Changes to a nanobody interface with thioredoxin

The target is thioredoxin, a small protein that reduces disulfide bonds in other proteins. The site combines an exposed strand with neighbouring helices, offering backbone groups, hydrophobic patches and polar side chains. All structures and binding outcomes here are computed, and none has been measured.

Target sequence: MSSTVELTKENFDQTVTENEFVLIDFWASWCGPCRQFAPVYEKAAEENPDLVFGKIDTEAQPELAQAFGIQSIPTLMIVRDQVAVFAQPGALPEAALTDVIGQARKLDMDEVRKSVAEQQAQQGE

Starting nanobody (VHH) sequence: EVQLVESGGGLVQPGGSLRLSCAASGFFFSLYPMSWVRQAPGKGLEWIGRIFFLGNTDYNPSLESLVTISRDNSKNTLYLQMNSLRAEDTATYYCARELILVKGGYVRYLPDVWGQGTTVTVSS

A model of the two together, with the target as the first chain:
């Protein structure tokens, strides 16, 4: 039914490595605002079948939530080439989510990769 | 061309207030987390805080009572309001655009574009 993909500690790295554009919704079943955001996120997934819409259940995946420093839910991230090019604690309205996806699609990822490589070299990475 | 230009620095008395601005151009400003960082003379960089698309913020706990970060996405401008300034707040203040590196499930903020900085001197 859902166009979204469950992300777990077992499949997360492969998912973000094999896909150039992954969205992530960090959520939990007890979270009212998360349930309100879910239909917005699922509609966006149906409208953008070329993108991967992941969900991380923070109750089932505490290690992932901790690794990402998640302090509030819902939290939305957009990951391209292992870079979170967008991160927003809190739910987005539908129009804002659509706009952010559009802007993220227009990013020059060669420039982002170059910028990351330059900063890591300066930091000794 | 991606550019960040800070302004509003200057001399201010202890206990005073000051608002810094950061004008952004050449990129989708609203998409990015934006941050303020300062460097006191002879010291390392000190992160002040970051602001997200909808205006929610994370602050350095040691500074959070003294600063407020805001953004106006329609004007591509980031702001830093500072209050109750002390001599130790004398520094060059930079705005930065941030990327978030997600490697192996770890998150690291990576400032990739910086402004030239604006100098704030807190002195009688």
């Amino acid at each position: 039914m859902s166009s979204t993909v469950e992300l777990t500690k077992e499949n997360f790295d492969q998912t973000v490595t094999e896909n150039e554009f992954v969205l992530i919704d960090f959520w939990a079943s007890w979270c009212g605002p998360c349930r309100q955001f879910a239909p917005v996120y699922e509609k966006a997934a149906e409208e953008n079948p070329d993108l991967v819409f992941g969900k991380i259940d923070t109750e089932a995946q505490p290690e992932l939530a901790q690794a990402f420093g998640i302090q509030s839910i819902p939290t939305l991230m957009i990951v391209r080439d292992q870079v979170a090019v967008f991160a927003q604690p809190g739910a987005l309205p539908e129009a804002a989510l659509t706009d952010v996806i559009g802007q993220a699609r227009k990013l020059d990822m060669d420039e982002v990769r170059k910028s990351v490589a330059e900063q890591q070299a300066q930091q000794g990475e | 061309e991606v550019q960040l230009v800070e302004s509003g620095g200057g001399l201010v008395q202890p206990g005073g207030s000051l608002r810094l601005s950061c004008a952004a151009s050449g990129f989708f400003f609203s998409l990015y987390p934006m941050s303020w960082v300062r460097q006191a003379p002879g010291k390392g960089l000190e992160w002040i805080g970051r602001i997200f698309f909808l205006g929610n913020t994370d602050y350095n706990p040691s500074l959070e009572s003294l600063v407020t970060i805001s953004r106006d996405n329609s004007k591509n401008t980031l702001y830093l309001q500072m209050n109750s300034l002390r001599a130790e707040d004398t520094a060059t203040y930079y705005c930065a655009r941030e990327l978030i590196l997600v490697k192996g499930g770890y998150v690291r903020y990576l400032p990739d574009v910086w402004g030239q900085g604006t100098t704030v001197t807190v002195s009688s």

Numbering is sequential along each chain and follows no antibody scheme. Initially, the binder's CDR1 lies near target Q103, CDR2 near target F86 and Q88, and CDR3 along the backbone of target Q82 and A84. Each design changes the binder that is then the running best.

Design 1 combines F53G and G105K. Binder F53, in CDR2, rests on target F86, L92, A96 and V100, while G105, in CDR3, only grazes the target. The variant shows a loss of predicted affinity and is set aside. No reliable pose emerges. Removing the ring from a hydrophobic patch is a plausible cause, although the lysine may contribute.

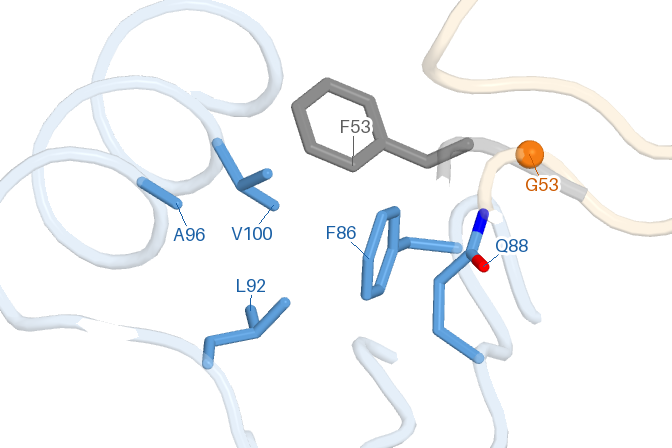
F53G beside target F86, L92, A96 and V100, with old side chains gray, new ones orange and target residues blue in the close-ups. Here and below, any dashes link polar atoms that lie close in one sampled model; the description keeps to bonds found in a majority of the models.

Design 2 introduces Y32R, F52W and L110I. Binder Y32, in CDR1, brushes target L107; F52, in CDR2, lies against target A87 and P89; and L110, in CDR3, meets target V116 and Q119. Carrying these changes, the binder is greatly improved in predicted binding and becomes the running best. R32 forms a salt bridge with target E111 and a hydrogen bond to target S115, W52 covers target V85, F86 and A87, and I110 retains target Q119. The pose shifts, moving binder F28 from target K106 to D108. Charge pairing on the helix and a broader ring on the strand probably help, though this design cannot separate their effects.

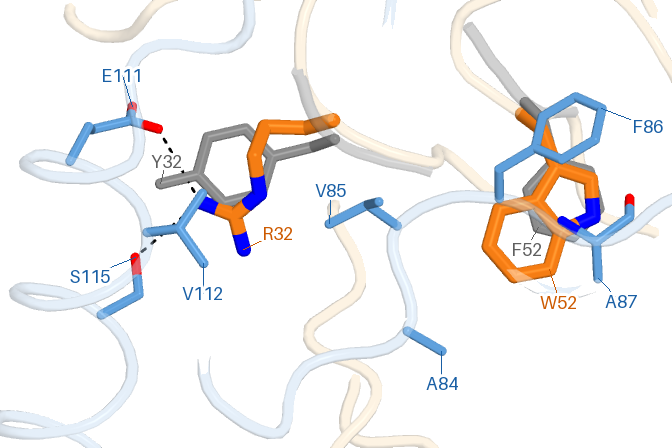
F52W and Y32R with target V85, F86, A87, E111 and S115, the old binder overlaid on the new pose.

Design 3 makes F53Y and N56K in CDR2. Binder F53 now touches target F86 and Q103, and N56 contacts target Q88 and hydrogen-bonds to the backbone of target A87. Once these changes are made, the modelled interaction is severely undermined, and neither is kept. In a shifted pose, Y53 hydrogen-bonds to target D99 and K56 meets target P89, but binder W52 leaves target V85 and F86. The new contacts apparently do not repay the lost strand packing.

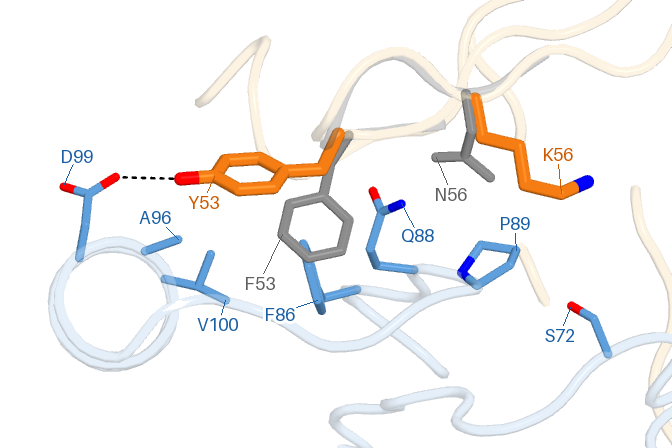
F53Y and N56K with target F86, Q88, P89, D99 and V100, the old binder overlaid on the new pose.

Design 4 pairs F28L with R108Q. Binder F28, in CDR1, lies against target D108 and bonds through its backbone to target E111, while R108, in CDR3, hydrogen-bonds to target Q123. The variant's predicted grip is tighter than before, making it the running best. L28 keeps the backbone bond, and binder Q108 only skims target Q123. No new contact explains the gain, and neither change can be credited alone.

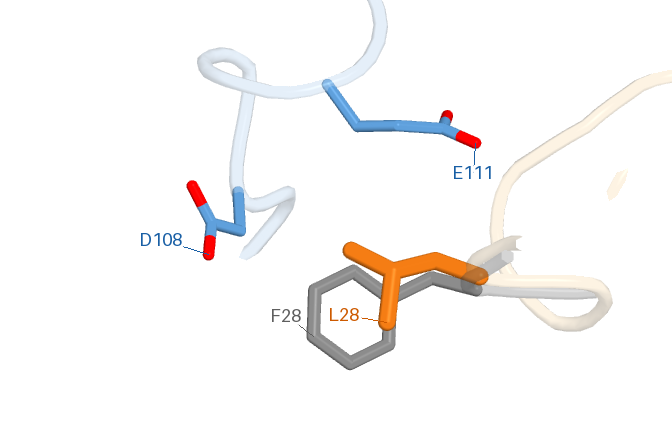
F28L beside target D108 and E111.

Design 5 makes the single change L31Y in CDR1, where the leucine touches target L107 and D108. The change is predicted to be affinity-enhancing and is carried forward. Y31 touches the same residues. Its larger ring may cover this target loop more fully, although the contacts alone do not show why it helps.

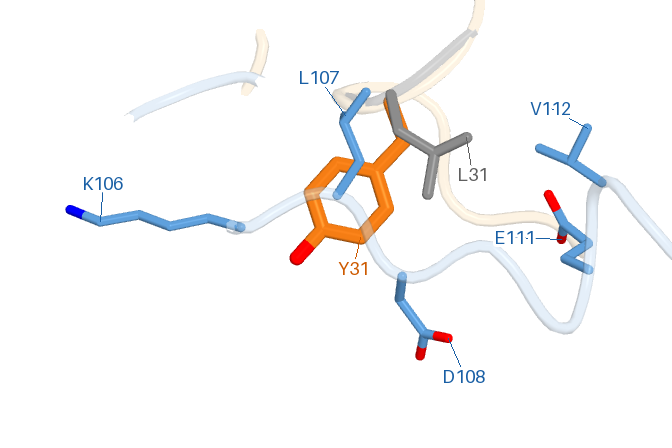
L31Y among target K106, L107, D108, E111 and V112.

Design 6 tests W52N. Binder W52 spans target V85, F86 and A87 and hydrogen-bonds to the A87 backbone. The binder with W52N is predicted to underperform the running best by a wide margin and is dropped. N52 makes no lasting contact, and the pose shifts, pulling binder Y31 off target L107. A small amide probably cannot replace the broad indole, which seems to help position the whole binder.

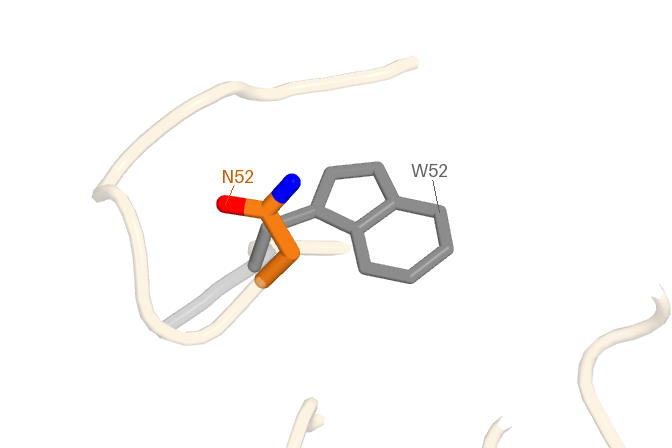
W52N, with the old binder overlaid on the new pose and no target residue near enough to draw.

Design 7 combines W52E with V102T. Binder W52 covers the target strand, while V102, in CDR3, sits among target F12, F68, V79 and A84. The variant shows a large loss of predicted affinity and is discarded. The complex has no dependable pose. Placing a charge on the strand and a hydroxyl in a nonpolar pocket could each cost hydration without supplying a bonding partner.

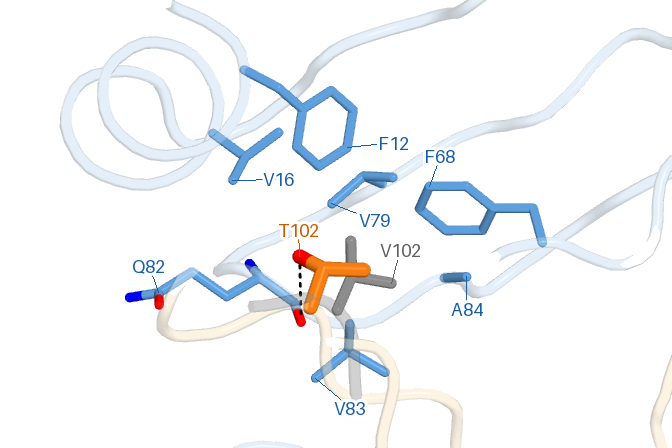
V102T among target F12, F68, V79 and A84.

Design 8 introduces R32K and L101F. Binder R32 engages target E111 and S115, and L101, in CDR3, touches target V116. Carrying both changes, the binder is strongly impaired in predicted binding, so the running best stands. F101 reaches target Q119 as well as V116, but K32 loses both the salt bridge and the hydrogen bond. This suggests that arginine's branched, hydrogen-bonding tip matters beyond its charge, though a cost from the phenylalanine is not excluded.

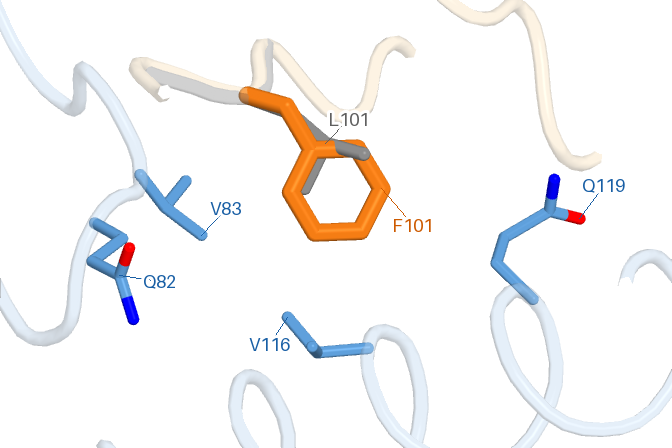
L101F with target Q82, V83, V116 and Q119.

Design 9 makes R97G and I100R in CDR3. Binder R97 hydrogen-bonds to target S115, and I100 both rests on target A84 and pairs with its backbone. With these changes made, the computed interaction is greatly weakened, and neither is retained. The binder cannot be placed with confidence. Likely causes are the lost bond to the helix, a long charged side chain at the strand, or both.

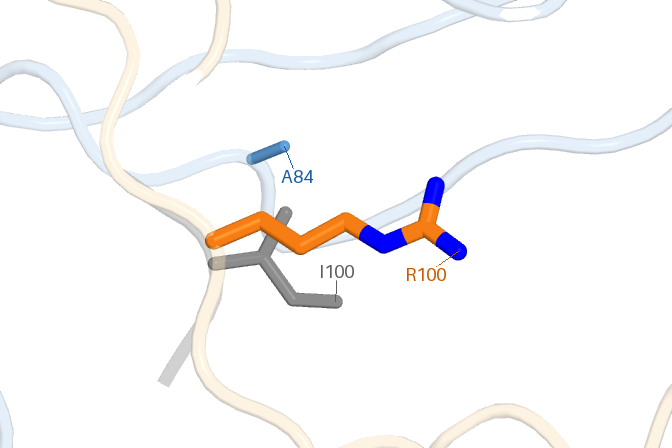
I100R beside target A84.

Design 10 carries L54V, L101N and K103Y. Binder L54, in CDR2, contacts target F86, V100 and Q103; in CDR3, L101 meets target V116 and K103 grazes target D13 and Q82. The variant's expected grip is far looser than before, and it is set aside. Its pose is uncertain. Shortening one leucine and making the other polar may weaken separate hydrophobic contacts, while the tyrosine's part is unknown.

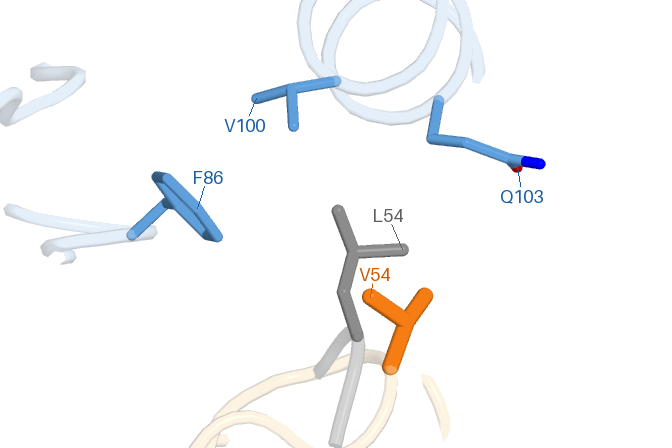
L54V with target F86, V100 and Q103, the variant overlaid on the earlier pose.

Design 11 combines F53Y, I100L and G104Y. Binder F53 lies against target F86, Q103, A104 and L107, I100 pairs with target A84, and the G104 backbone bonds to target D13. The set is predicted to be strongly affinity-reducing and is not kept. No trustworthy pose results. An added hydroxyl may suit the largely nonpolar patch poorly, consistent with design 3, but F53Y is never tested alone and the other changes could distort CDR3.

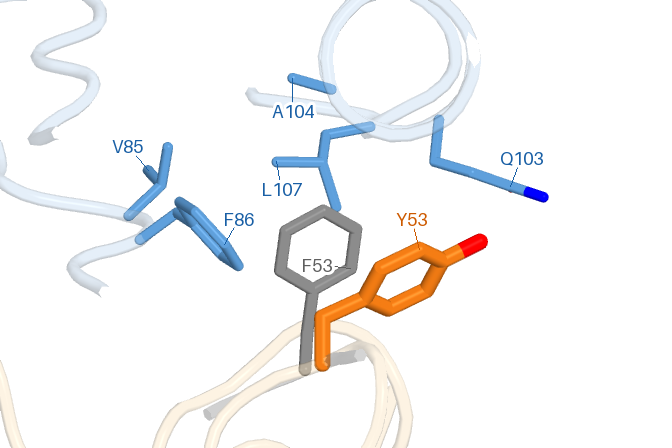
F53Y with target F86, Q103, A104 and L107, the variant overlaid on the earlier pose.

Design 12 introduces W52M, K103Q and I110Q. Binder W52 lies across the target strand, K103 makes only glancing contact, and I110 touches target Q119. This binder falls far short of the running best in predicted binding and is dropped. It has no well-defined pose. Methionine is hydrophobic but lacks tryptophan's flat face and hydrogen-bond donor, which may explain the loss, although the glutamines could share responsibility.

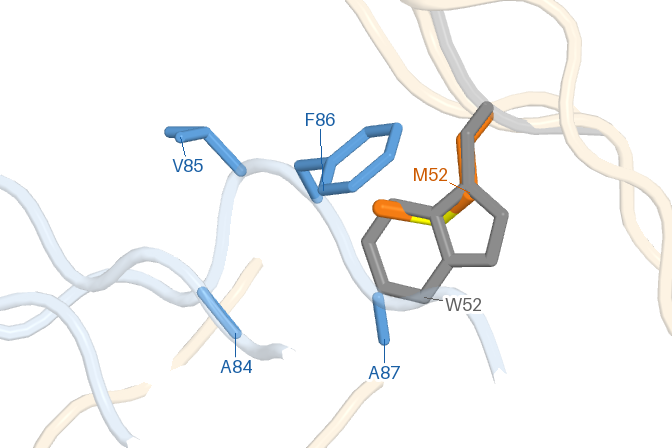
W52M with target A84, V85, F86 and A87, the variant overlaid on the earlier pose.

Design 13 tests L28D. In the running best, binder L28 touches target D108 and E111 and bonds to the latter through its backbone. The variant shows approximate parity in predicted affinity, and leucine stays. D28 scarcely reaches target E111, while binder Y31 gains a hydrogen bond to the backbone of target K106. Either the leucine contributes little or the new bond offsets its loss.

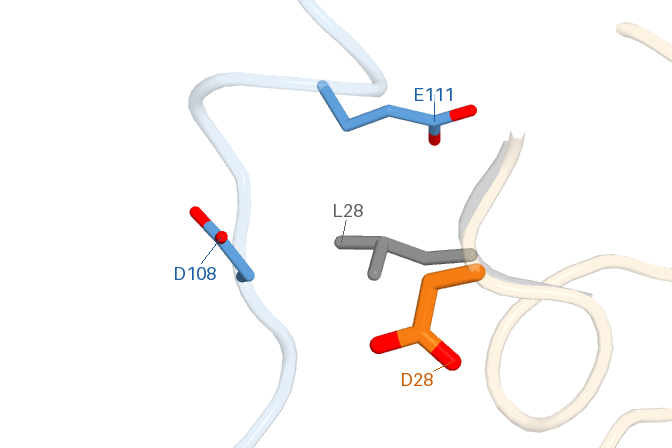
L28D beside target D108 and E111.

Design 14 pairs L54N with L99T. Binder L54 rests on target F86, V100 and Q103, and L99, in CDR3, bridges target V83, S115 and V116. Carrying this pair, the binder is heavily impaired in modelled binding and is discarded. No credible pose is found. Smaller, more polar side chains probably cover these mostly hydrophobic surfaces between strand and helix less well.

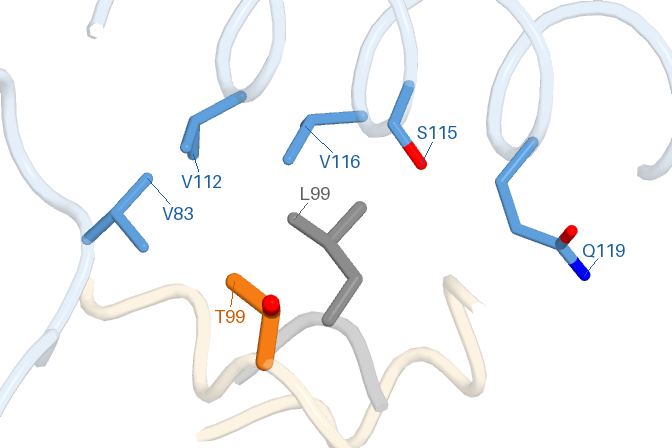
L99T with target V83, V112, S115 and V116.

Design 15 makes Y31L and W52F, restoring the starting residues, together with G105S. Binder Y31 touches target L107 and D108, W52 covers the target strand, and the G105 backbone bonds to target D13. Once these changes are made, the predicted interaction is sharply undermined, and none is kept. The pose shifts: L31 moves toward target F86 and V100, F52 meets only target P89, and S105 brushes target A67. Binder R32 also loses its salt bridge with target E111, suggesting that the CDR1 and CDR2 contacts depend on a shared orientation.

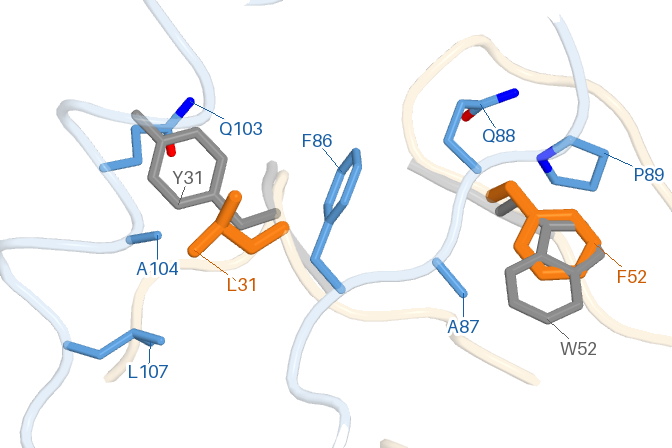
Y31L and W52F with target F86, A87, P89, Q103 and L107, the old binder overlaid on the new pose.

The overall best is design 5, which carries F28L, L31Y, Y32R, F52W, R108Q and L110I. Its interface is modelled with confidence, and its predicted binding is far better than that of the starting nanobody.

Final sequence: EVQLVESGGGLVQPGGSLRLSCAASGFLFSYRPMSWVRQAPGKGLEWIGRIWFLGNTDYNPSLESLVTISRDNSKNTLYLQMNSLRAEDTATYYCARELILVKGGYVQYIPDVWGQGTTVTVSS

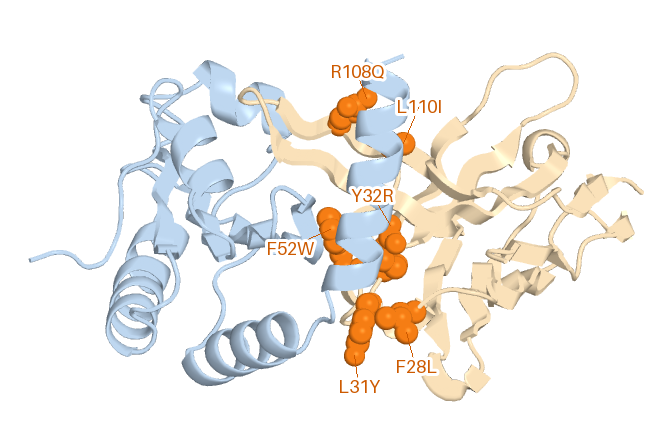
The final complex, with the target pale blue, the binder pale orange and side chains that differ from the start as orange spheres.

The predictions favor a binder that covers the target's exposed strand with hydrophobic side chains and makes polar bonds to the adjacent helix. Single changes give the clearest support to tryptophan at binder position 52, over target V85 to A87, and tyrosine at binder position 31, against target L107 and D108. Combined changes suggest arginine at binder position 32 for target E111 and S115, with binder R97 also bonding to S115. They likewise support binder F53 and L54 around target F86, and an aliphatic CDR3 stretch from L99 to V102 that pairs with the target backbone and reaches target F12, F68 and V116. Binder position 28 appears more tolerant, accepting leucine or aspartate. The predictions argue against smaller residues at binder position 52 and, less directly, against lysine for R32, polar or charged groups at the hydrophobic contacts, and replacing binder G104 and G105 beside target D13.